# Mutating an antibody Fv against a Pseudomonas head-tail adaptor protein

The target, a head-tail adaptor protein from Pseudomonas, or possibly one domain of it: MASSIGTREPESGELDRRITIRLREDLPVDDADLDAVFTQPRHRWAKIRAVGTAVYTDSVQTDDKITHRMWVRLLGGVTTSHEVVAGGKIYRVKRCAPWGAGKRFTLIEVEELGQQQEEGGLYG

The starting Fv: VH: EVQLVESGGGLVQPGGSLRLSCAASGYISDDHLFHWVRQAPGKGLEWVGMIYPFSGVTRFNPNFKDRFTISADTSKNTAYLQMNSLRAEDTAVYYCATGEGEENRFIYWGQGTLVTVSS VL: DIQMTQSPSSLSASVGDRVTITCKSSQSFNRLLSYAYYVAWYQQKPGKAPKLLIYWNSNLHSGVPSRFSGSGSGTDFTLTISSLQPEDFATYYCQQDYFDELTFGQGTKVEIK

Predicted starting complex, target first:
């Protein structure tokens, strides 16, 4: 069976998850710790799929640790300095590249880091 | 620039139905969202709901979810607001609005269409 | 669930006055996002559609005069007009889009004194 994740563009109805892509910076605080600061949030509709075991295993062997793939309509400027928030979870951007014929989409490959803040999925 | 034109407003009796249209023209990308915002006479703005035409996903102000539906025809760059079981308190100017791409910033607004619900 | 409460509901002012309008969210934003960013401000004149002034709390929309500024964090957000001009007499609305449901404040009418 061919892998469907790596071979085709998202269908129109598959972009049904709301994500926020934001720039992460770590700033020092008085007690020598770092606080994350998030700037320039951008909202997009995305297709989100967990990667299979084989893809995850290969990504860990290359130190890329990919857990999910996210497709959005073409979007520039997403780097490994960005995070994605979706469904109350935070993801680190690991790779990002144009996808599909004509490069009409962007594939963002991410590592799930965990749940967002205790305040019930509120962002702000 | 994007231009938005609403149509379909008018006088309707309580319990009736109307379908509003929002036709978009100018430079429109496939990733624009359409929003409906209403304003009763002398009152403030109230968000009704939105559609992302590319995927068909909709979101609603919970106060309208059971009586109103939103659809789009991507071949015509047009969004629709179907209003059912209309009440006098639904009397308002109905605007459509959009931003740039998928952002919820309302940069472009139509002129609005008046819906009057009275007997 | 999120309500945006504006104050005052109306005010009277003269040309040249500094005007401050506040908007309070019913729920606090996360402190890790102290650069609050899902708040926008709109201006509406009678018989016209609203116009965007400020997005992401403090970013001035293209073409908006620099006398307009936005600020705030947590639950409290402010629109300031540093020196009121004749064309600024209008109703102003805050808006949030943080919680997957967009809500407007009830509006603040700025009138000639």
């Amino acid at each position: 069976m061919a892998s469907s994740i790596g071979t085709r563009e998202p269908e129109s109805g598959e972009l049904d998850r709301r994500i926020t892509i934001r720039l992460r910076e770590d700033l020092p605080v008085d007690d020598a710790d770092l606080d994350a600061v998030f700037t320039q949030p951008r909202h997009r509709w995305a297709k989100i799929r967990a990667v299979g075991t084989a893809v995850y295993t290969d990504s860990v062997q290359t130190d890329d640790k990919i857990t999910h793939r996210m497709w959005v309509r073409l979007l520039g400027g997403v780097t490994t300095s960005h995070e994605v928030v979706a469904g109350g979870k935070i993801y680190r951007v690991k790779r990002c590249a144009p996808w599909g014929a004509g490069k009409r989409f962007t594939l963002i490959e991410v590592e799930e880091l965990g749940q967002q803040q205790e305040e019930g999925g509120l962002y702000g | 620039e994007v231009q938005l034109v609403e149509s379909g407003g008018g006088l309707v009796q309580p319990g009736g139905s109307l379908r509003l249209s929002c036709a978009a023209s100018g430079y429109i990308s496939d990733d624009h969202l359409f929003h409906w915002v209403r304003q009763a006479p002398g009152k403030g703005l109230e968000w009704v709901g939105m559609i992302y035409p590319f995927s068909g996903v909709t979101r609603f102000n919970p106060n309208f979810k059971d009586r109103f539906t939103i659809s789009a025809d991507t071949s015509k760059n047009t969004a629709y607001l179907q209003m059912n079981s209309l009440r006098a308190e639904d009397t308002a100017v109905y605007y459509c609005a959009t931003g740039e791409g998928e952002e919820n910033r309302f940069i472009y607004w139509g002129q609005g269409t008046l819906v009057t619900v009275s007997s | 669930d999120i309500q945006m409460t504006q104050s005052p509901s109306s005010l009277s002012a003269s040309v040249g006055d500094r005007v401050t309008i506040t908007c309070k969210s019913s729920q606090s934003f996360n402190r890790l996002l102290s650069y609050a960013y899902y708040v926008a401000w709109y201006q509406q004149k009678p018989g016209k559609a609203p116009k965007l002034l400020i997005y992401w709390n403090s970013n001035l929309h293209s073409g908006v005069p620099s006398r307009f500024s936005g600020s705030g964090s947590g639950t409290d957000f402010t629109l300031t007009i540093s020196s009121l001009q004749p064309e600024d007499f209008a109703t102003y609305y805050c808006q949030q889009d943080y919680f997957d449901e967009l809500t407007f404040g009830q509006g603040t009418k700025v009138e000639i004194k």

Antibody residues carry the prefix VH or VL and are numbered sequentially along each chain; unprefixed residues belong to the target. All structures and binding outcomes here come from computation rather than experiment.

The site mixes hydrophobic and charged surfaces. The second heavy-chain loop, CDR-H2, covers Leu15 and Trp45, while VH Asp30 and VH Glu103 form salt bridges with Arg73 and Arg44, respectively. The light chain meets Gln40, Pro41, His43 and Leu122. Each step mutates the best design so far, called the reference.

## Step 1

Following VH Ser55→Thr/VL Tyr37→Lys/VL Phe99→Leu, the Fv is predicted to bind more strongly. VH Thr55 loses serine's hydrogen bond to the Leu15 backbone but, a methyl group larger, rests against Ser12 as well as Leu15. Neither new VL residue makes steady contact. The Fv shifts, bringing VL Trp56 against Pro41 and letting VH Glu103 hydrogen-bond to the His43 backbone. No single mutation can be credited, and all three enter the reference.

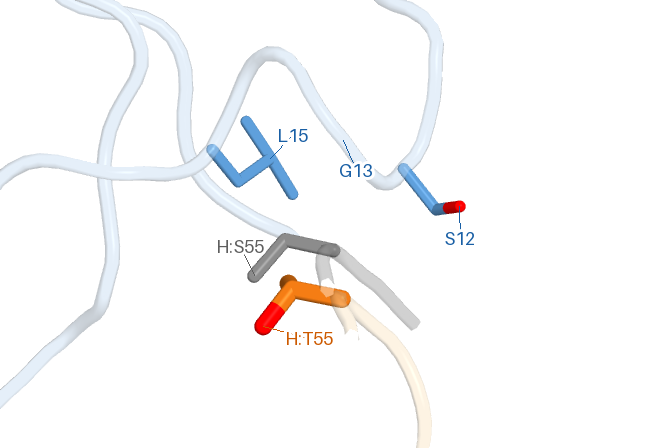
VH Ser55→Thr, with the old side chain gray, the new one orange, and target Ser12, Gly13 and Leu15 blue. These views use one predicted model apiece and draw its polar contacts as dashes; the description keeps to bonds found in a majority of the models.

## Step 2

Judged against the reference, the VH Asp31→Tyr/VH Tyr52→Asp/VH Asn104→Glu variant has a far looser predicted hold. It cannot be placed reliably on the target. VH Tyr52 lies against Trp45 and hydrogen-bonds to Arg73, whereas the other two original residues only graze the target, so losing that ring is the likeliest cause.

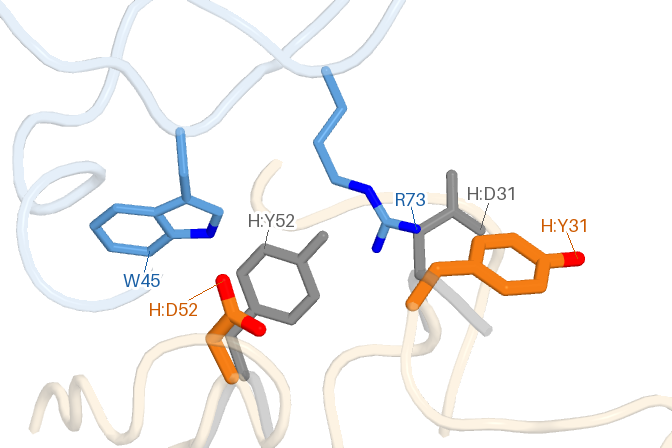
VH Asp31→Tyr/VH Tyr52→Asp, overlaid on the reference pose near Trp45 and Arg73.

## Step 3

With VH Tyr52→Asp/VL Trp56→Val, predicted affinity is greatly diminished. No dependable binding mode emerges. Two broad rings are removed, one from Trp45 and the other from Gln40 and Pro41, and their small replacements probably cannot cover those surfaces.

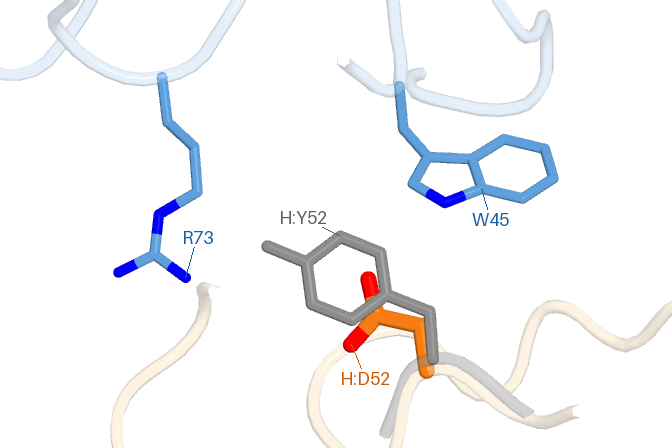
VH Tyr52→Asp, overlaid on the reference pose beside Trp45 and Arg73.

## Step 4

Our model suggests that VH Asn104→Phe/VL Leu33→Trp hinders recognition of the target. VH Phe104 packs against Arg18, which asparagine only brushes, and VL Trp33 just reaches Gln116. VL Trp56 also gains a hydrogen bond to the Pro41 backbone. These added contacts do not explain the decline.

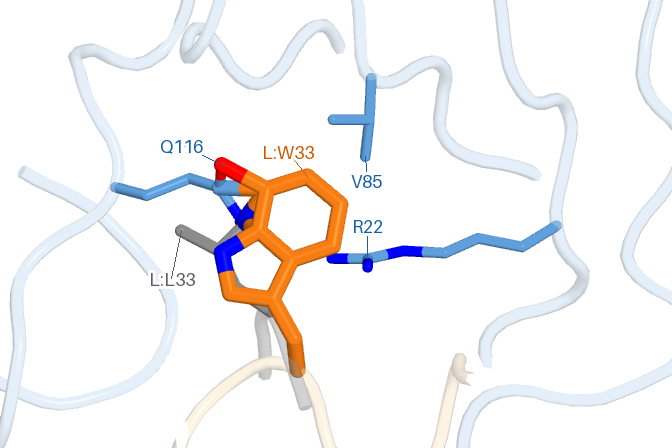
VL Leu33→Trp near Arg22, Val85 and Gln116, with the reference overlaid on the new pose.

## Step 5

The modelled interaction of the VH Tyr52→Trp/VH Phe54→Ser/VL Leu32→Ala variant loses much of its strength. Its placement is uncertain. In the reference, VH Phe54 nestles among Ser12, Leu15 and Arg73, and VL Leu32 touches Ile90. Shrinking both plausibly sacrifices packing, although the bulkier VH Trp52 may also fit poorly beside Trp45.

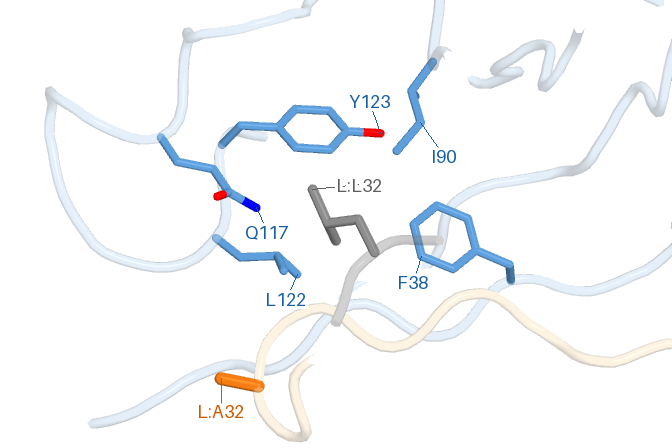
VL Leu32→Ala, overlaid on the reference pose near Phe38, Ile90 and Tyr123.

## Step 6

Following VH Glu103→Leu/VL Leu32→Thr/VL Asp100→Asn, the Fv is expected to bind far more weakly. The model finds no convincing complex. Neutral replacements cannot keep the salt bridges from VH Glu103 to Arg44 and from VL Asp100 to Arg18. That is a plausible cause, though the contact between VL Leu32 and Ile90 may matter too.

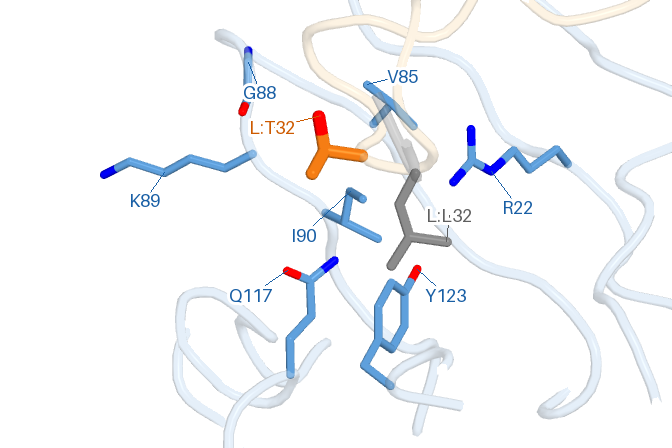
VL Leu32→Thr, overlaid on the reference pose near Val85, Ile90 and Tyr123.

## Step 7

Against the reference, still that of step 1, the VH Val57→Ile/VL Lys37→Tyr variant's predicted hold is far firmer. VH Ile57 keeps valine's partners, Asp16 and Trp45, while offering more nonpolar surface. The restored VL Tyr37 lies against Thr39 and Pro41, where lysine finds no steady partner; aromatic faces often suit proline rings.

The Fv also resettles: VL Leu33 meets Val37, and VL Ser34 and VL Trp56 hydrogen-bond to the backbones of Phe38 and Pro41, respectively. Either mutation could drive the gain, and both are carried forward.

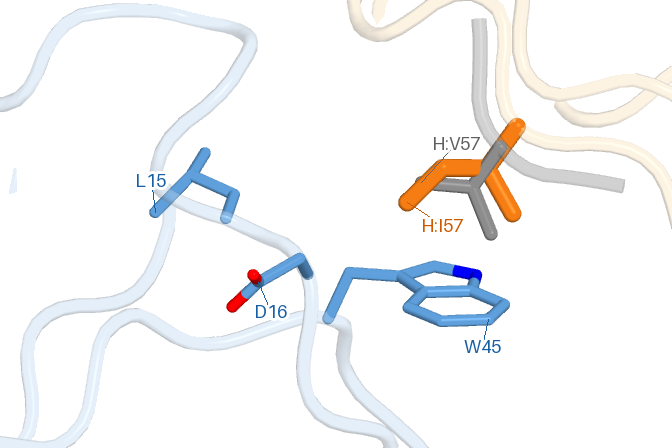
VH Val57→Ile beside Leu15, Asp16 and Trp45.

## Step 8

With VH Thr55→Asn/VL Phe29→Ile/VL Asn30→Lys, predicted affinity is roughly retained. VH Asn55 trades contact with Ser12 for a hydrogen bond to the Leu15 backbone, while both VL positions disengage from the Gly120 region. In the shifted complex, VH Phe54 exchanges Leu15 for Phe105. Gains and losses appear to cancel, and the reference stands.

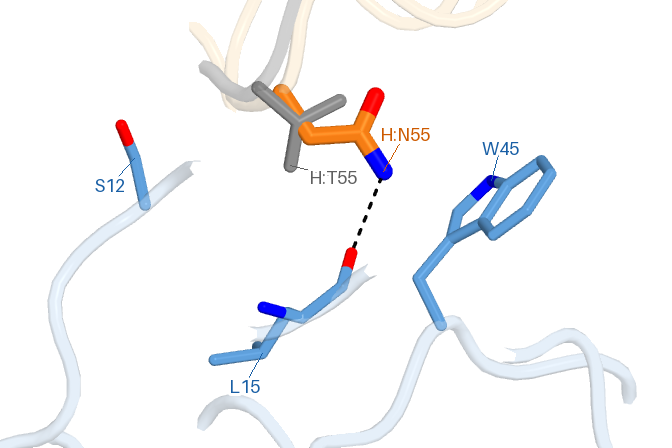
VH Thr55→Asn beside Ser12, Leu15 and Trp45.

## Step 9

Our model suggests that VH Asp30→Asn/VL Phe29→Leu/VL Asp100→Ala severely hinders recognition. No clear orientation is found. The mutations remove the acidic partners of Arg73 and Arg18, along with a ring resting on Gly120. As in step 6, lost salt bridges are a reasonable but unisolated explanation.

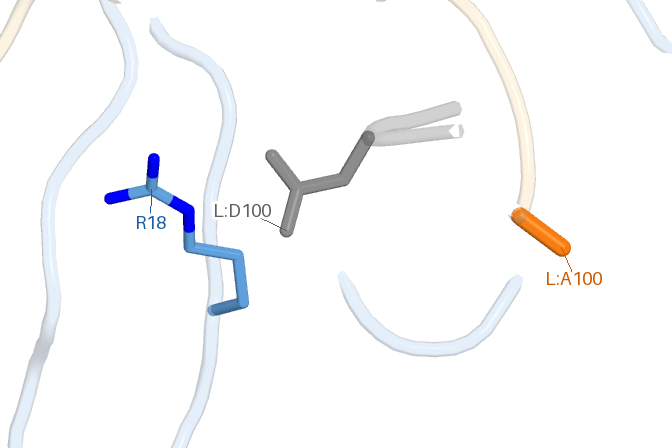
VL Asp100→Ala, overlaid on the reference pose beside Arg18.

## Step 10

The computed interaction of the VH Tyr52→Asp/VL Phe29→Trp/VL Tyr98→Met variant weakens sharply. Its geometry is unresolved. Methionine lacks the hydroxyl of VL Tyr98, a residue that hydrogen-bonds to Glu118, and tryptophan adds bulk near Gly120. Every variant carrying VH Asp52 fares badly, however, suggesting that a carboxylate is a poor neighbour for Trp45 here.

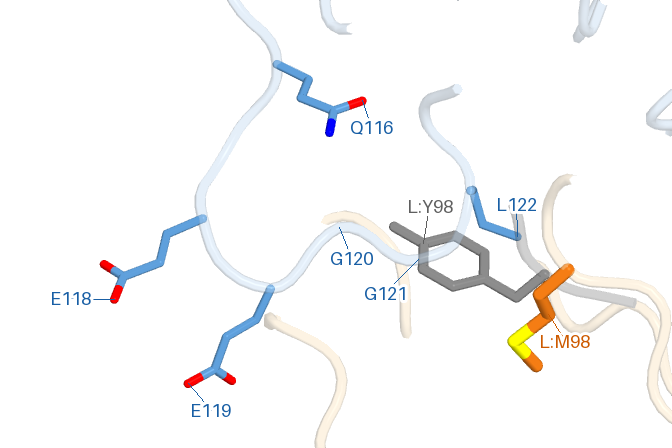
VL Tyr98→Met near Glu118, Gly120 and Leu122.

## Step 11

Following VH Met50→Tyr/VL Asn30→Tyr, the Fv is predicted to bind about as strongly as before. VH Tyr50 hydrogen-bonds to Trp45, which methionine only grazes, and VL Tyr30 remains peripheral. VH Glu102 gains a salt bridge to Arg18 and VH Phe54 reaches Phe105, but VL Leu33 leaves Val37. The pair is not kept.

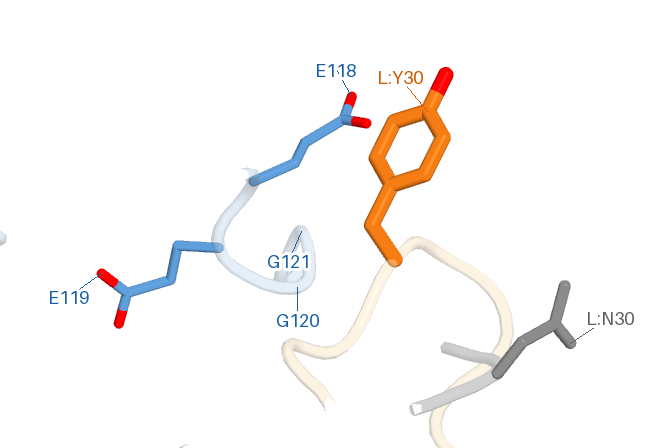
VL Asn30→Tyr near Glu119 and Gly120, with the reference overlaid on the new pose.

## Step 12

Compared with the reference, the VH Glu102→Ser/VL Tyr37→Phe/VL Asp97→Leu variant has a much looser modelled hold. It adopts no trustworthy position. Serine is probably too short to replace VH Glu102, which lies along Arg44 and hydrogen-bonds to the Trp45 backbone. Leucine lacks the polar side chain of VL Asp97, a hydrogen-bond partner of His43. VL Phe37 keeps its ring but loses a hydroxyl. Any of these could contribute.

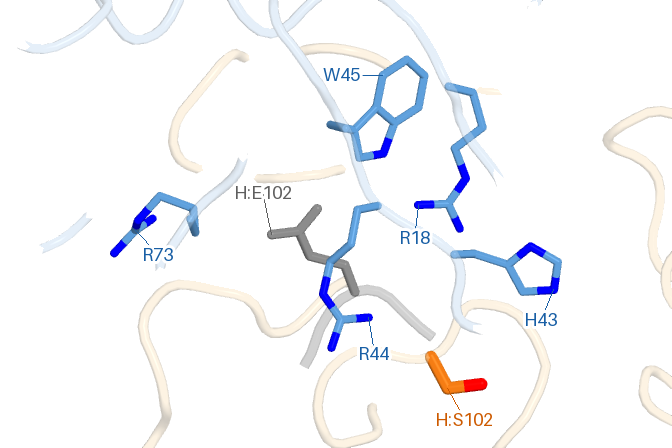
VH Glu102→Ser, overlaid on the reference pose near Arg18, Arg44 and Trp45.

## Step 13

With VH Leu33→Tyr/VL Asn30→Val/VL Asp97→Leu, predicted affinity falls steeply. The complex is again ill defined. The first two positions make only glancing contacts in the reference, so suspicion returns to the lost polar partner of His43, although crowding by VH Tyr33 is also possible.

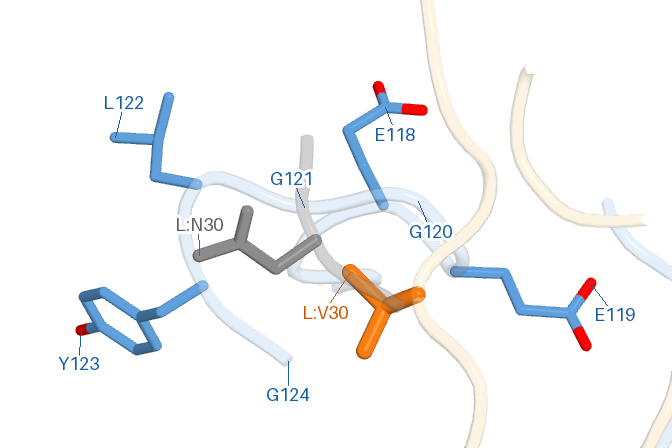
VL Asn30→Val, overlaid on the reference pose near Gly120, Gly121 and Leu122.

## Step 14

Our model suggests that VH Ile28→Thr/VH Met50→Tyr/VL Leu33→Arg enhances recognition. VL Arg33 preserves leucine's contact with Val37 and adds a hydrogen bond to the Pro28 backbone, as suits a long side chain with a polar tip. Neither residue at VH position 28 steadily touches the target, and VL Arg31 loses its salt bridge to Asp35.

The VH Tyr50 bond to Trp45 and the gains at Arg18 and Phe105 recur from step 11, where there is no net benefit. This points toward VL Arg33 without isolating it. All three mutations join the reference.

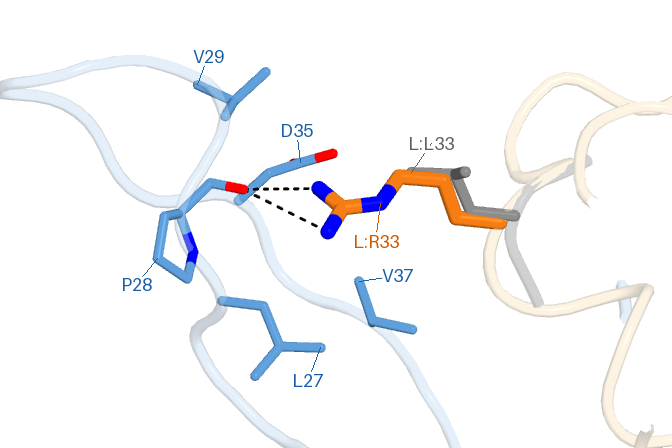
VL Leu33→Arg beside Pro28, Asp35 and Val37.

## Step 15

The predicted interaction of the VH Phe54→Trp/VH Glu103→Tyr/VL Tyr38→Asp variant loses strength. VH Trp54 keeps phenylalanine's packing partners and adds Glu11, but loses a backbone hydrogen bond to Ser12. VH Tyr103 cannot form the Arg44 salt bridge, and VL Asp38 no longer reaches His43. As the Fv shifts, VL Arg33 releases Pro28 and Val37. These losses apparently outweigh new light-chain packing elsewhere.

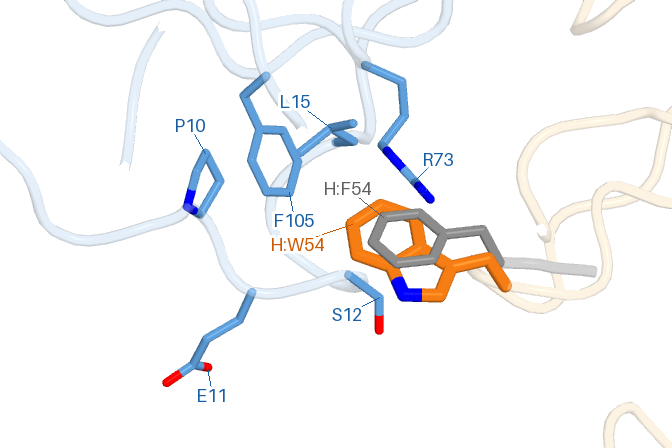
VH Phe54→Trp among Glu11, Ser12, Leu15, Arg73 and Phe105.

## Step 16

Following VH Leu33→Pro/VH Asn104→Phe/VL Tyr98→Arg, the Fv is expected to bind far more weakly. No reliable arrangement is found. In the current reference, VL Tyr98 packs against Leu122 and Tyr123 and hydrogen-bonds to their backbones, a fit arginine may not reproduce. Proline could also distort CDR-H1, and VH Phe104 is shared with the weaker variant of step 4.

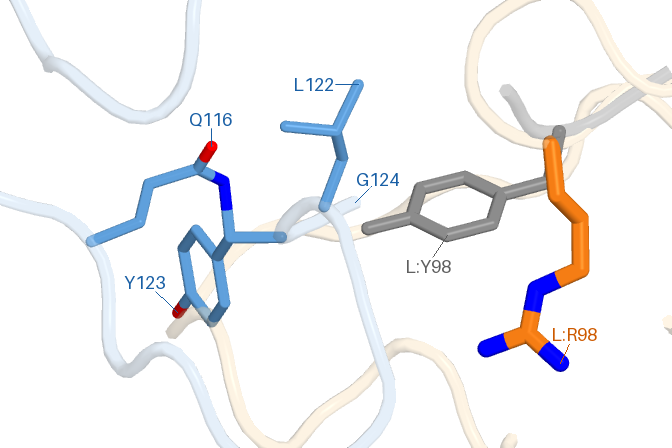
VL Tyr98→Arg, overlaid on the reference pose near Leu122 and Tyr123.

## Step 17

Judged against the reference, the VL Phe29→Gln/VL Tyr38→Trp/VL Asp100→Tyr variant's computed hold is looser. VL Gln29 gives up Gly120 and Leu122, VL Trp38 keeps Pro41 but loses His43, and VL Tyr100 touches Arg18 without pairing with its charge. The Fv shifts, detaching VH Thr55 from Ser12 and VL Arg33 from Pro28 and Val37. The cost may be spread across these changes.

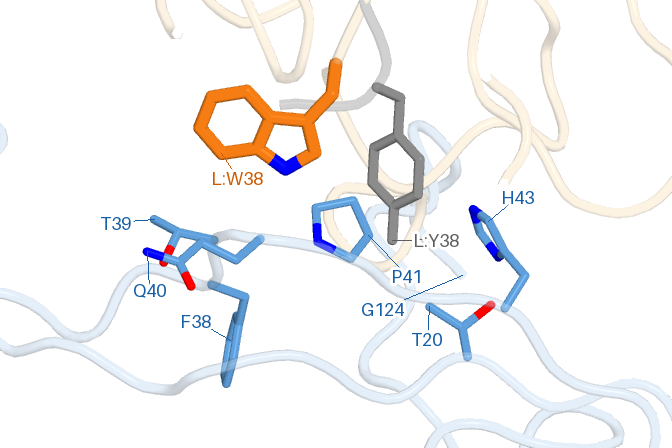
VL Tyr38→Trp near Gln40, Pro41 and His43.

## The resulting design

The best design is that of step 14, predicted to bind far more strongly than the start: VH: EVQLVESGGGLVQPGGSLRLSCAASGYTSDDHLFHWVRQAPGKGLEWVGYIYPFTGITRFNPNFKDRFTISADTSKNTAYLQMNSLRAEDTAVYYCATGEGEENRFIYWGQGTLVTVSS VL: DIQMTQSPSSLSASVGDRVTITCKSSQSFNRLRSYAYYVAWYQQKPGKAPKLLIYWNSNLHSGVPSRFSGSGSGTDFTLTISSLQPEDFATYYCQQDYLDELTFGQGTKVEIK

It carries VH Ile28→Thr/VH Met50→Tyr/VH Ser55→Thr/VH Val57→Ile and VL Leu33→Arg/VL Phe99→Leu.

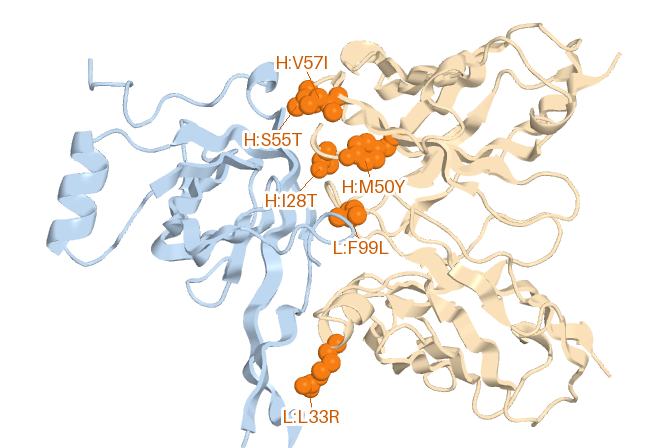
The final complex, with the target pale blue, the Fv pale orange and side chains that differ from the start as orange spheres.

## What the target wants from a binder

Because mutations come in groups, individual preferences are inferences. The predictions favor aromatic and aliphatic cover for Trp45 and its neighbours, supplied by VH Tyr52, VH Phe54 and VH Ile57. Around this patch, they favor acids facing the target's arginines: VH Asp30 for Arg73, VH Glu103 for Arg44, and VH Glu102 and VL Asp100 for Arg18.

On the light chain, they favor the rings of VL Tyr37, VL Tyr38 and VL Trp56 around Pro41, polar VL Asp97 beside His43, and VL Tyr98 against Leu122 and Tyr123. A long hydrogen-bond donor, VL Arg33, appears to suit Pro28 and Val37.

They argue against shrinking the central rings, especially to aspartate at VH position 52, and against neutralizing the interface acids. Extra bulk that adds contacts does not necessarily improve predicted binding.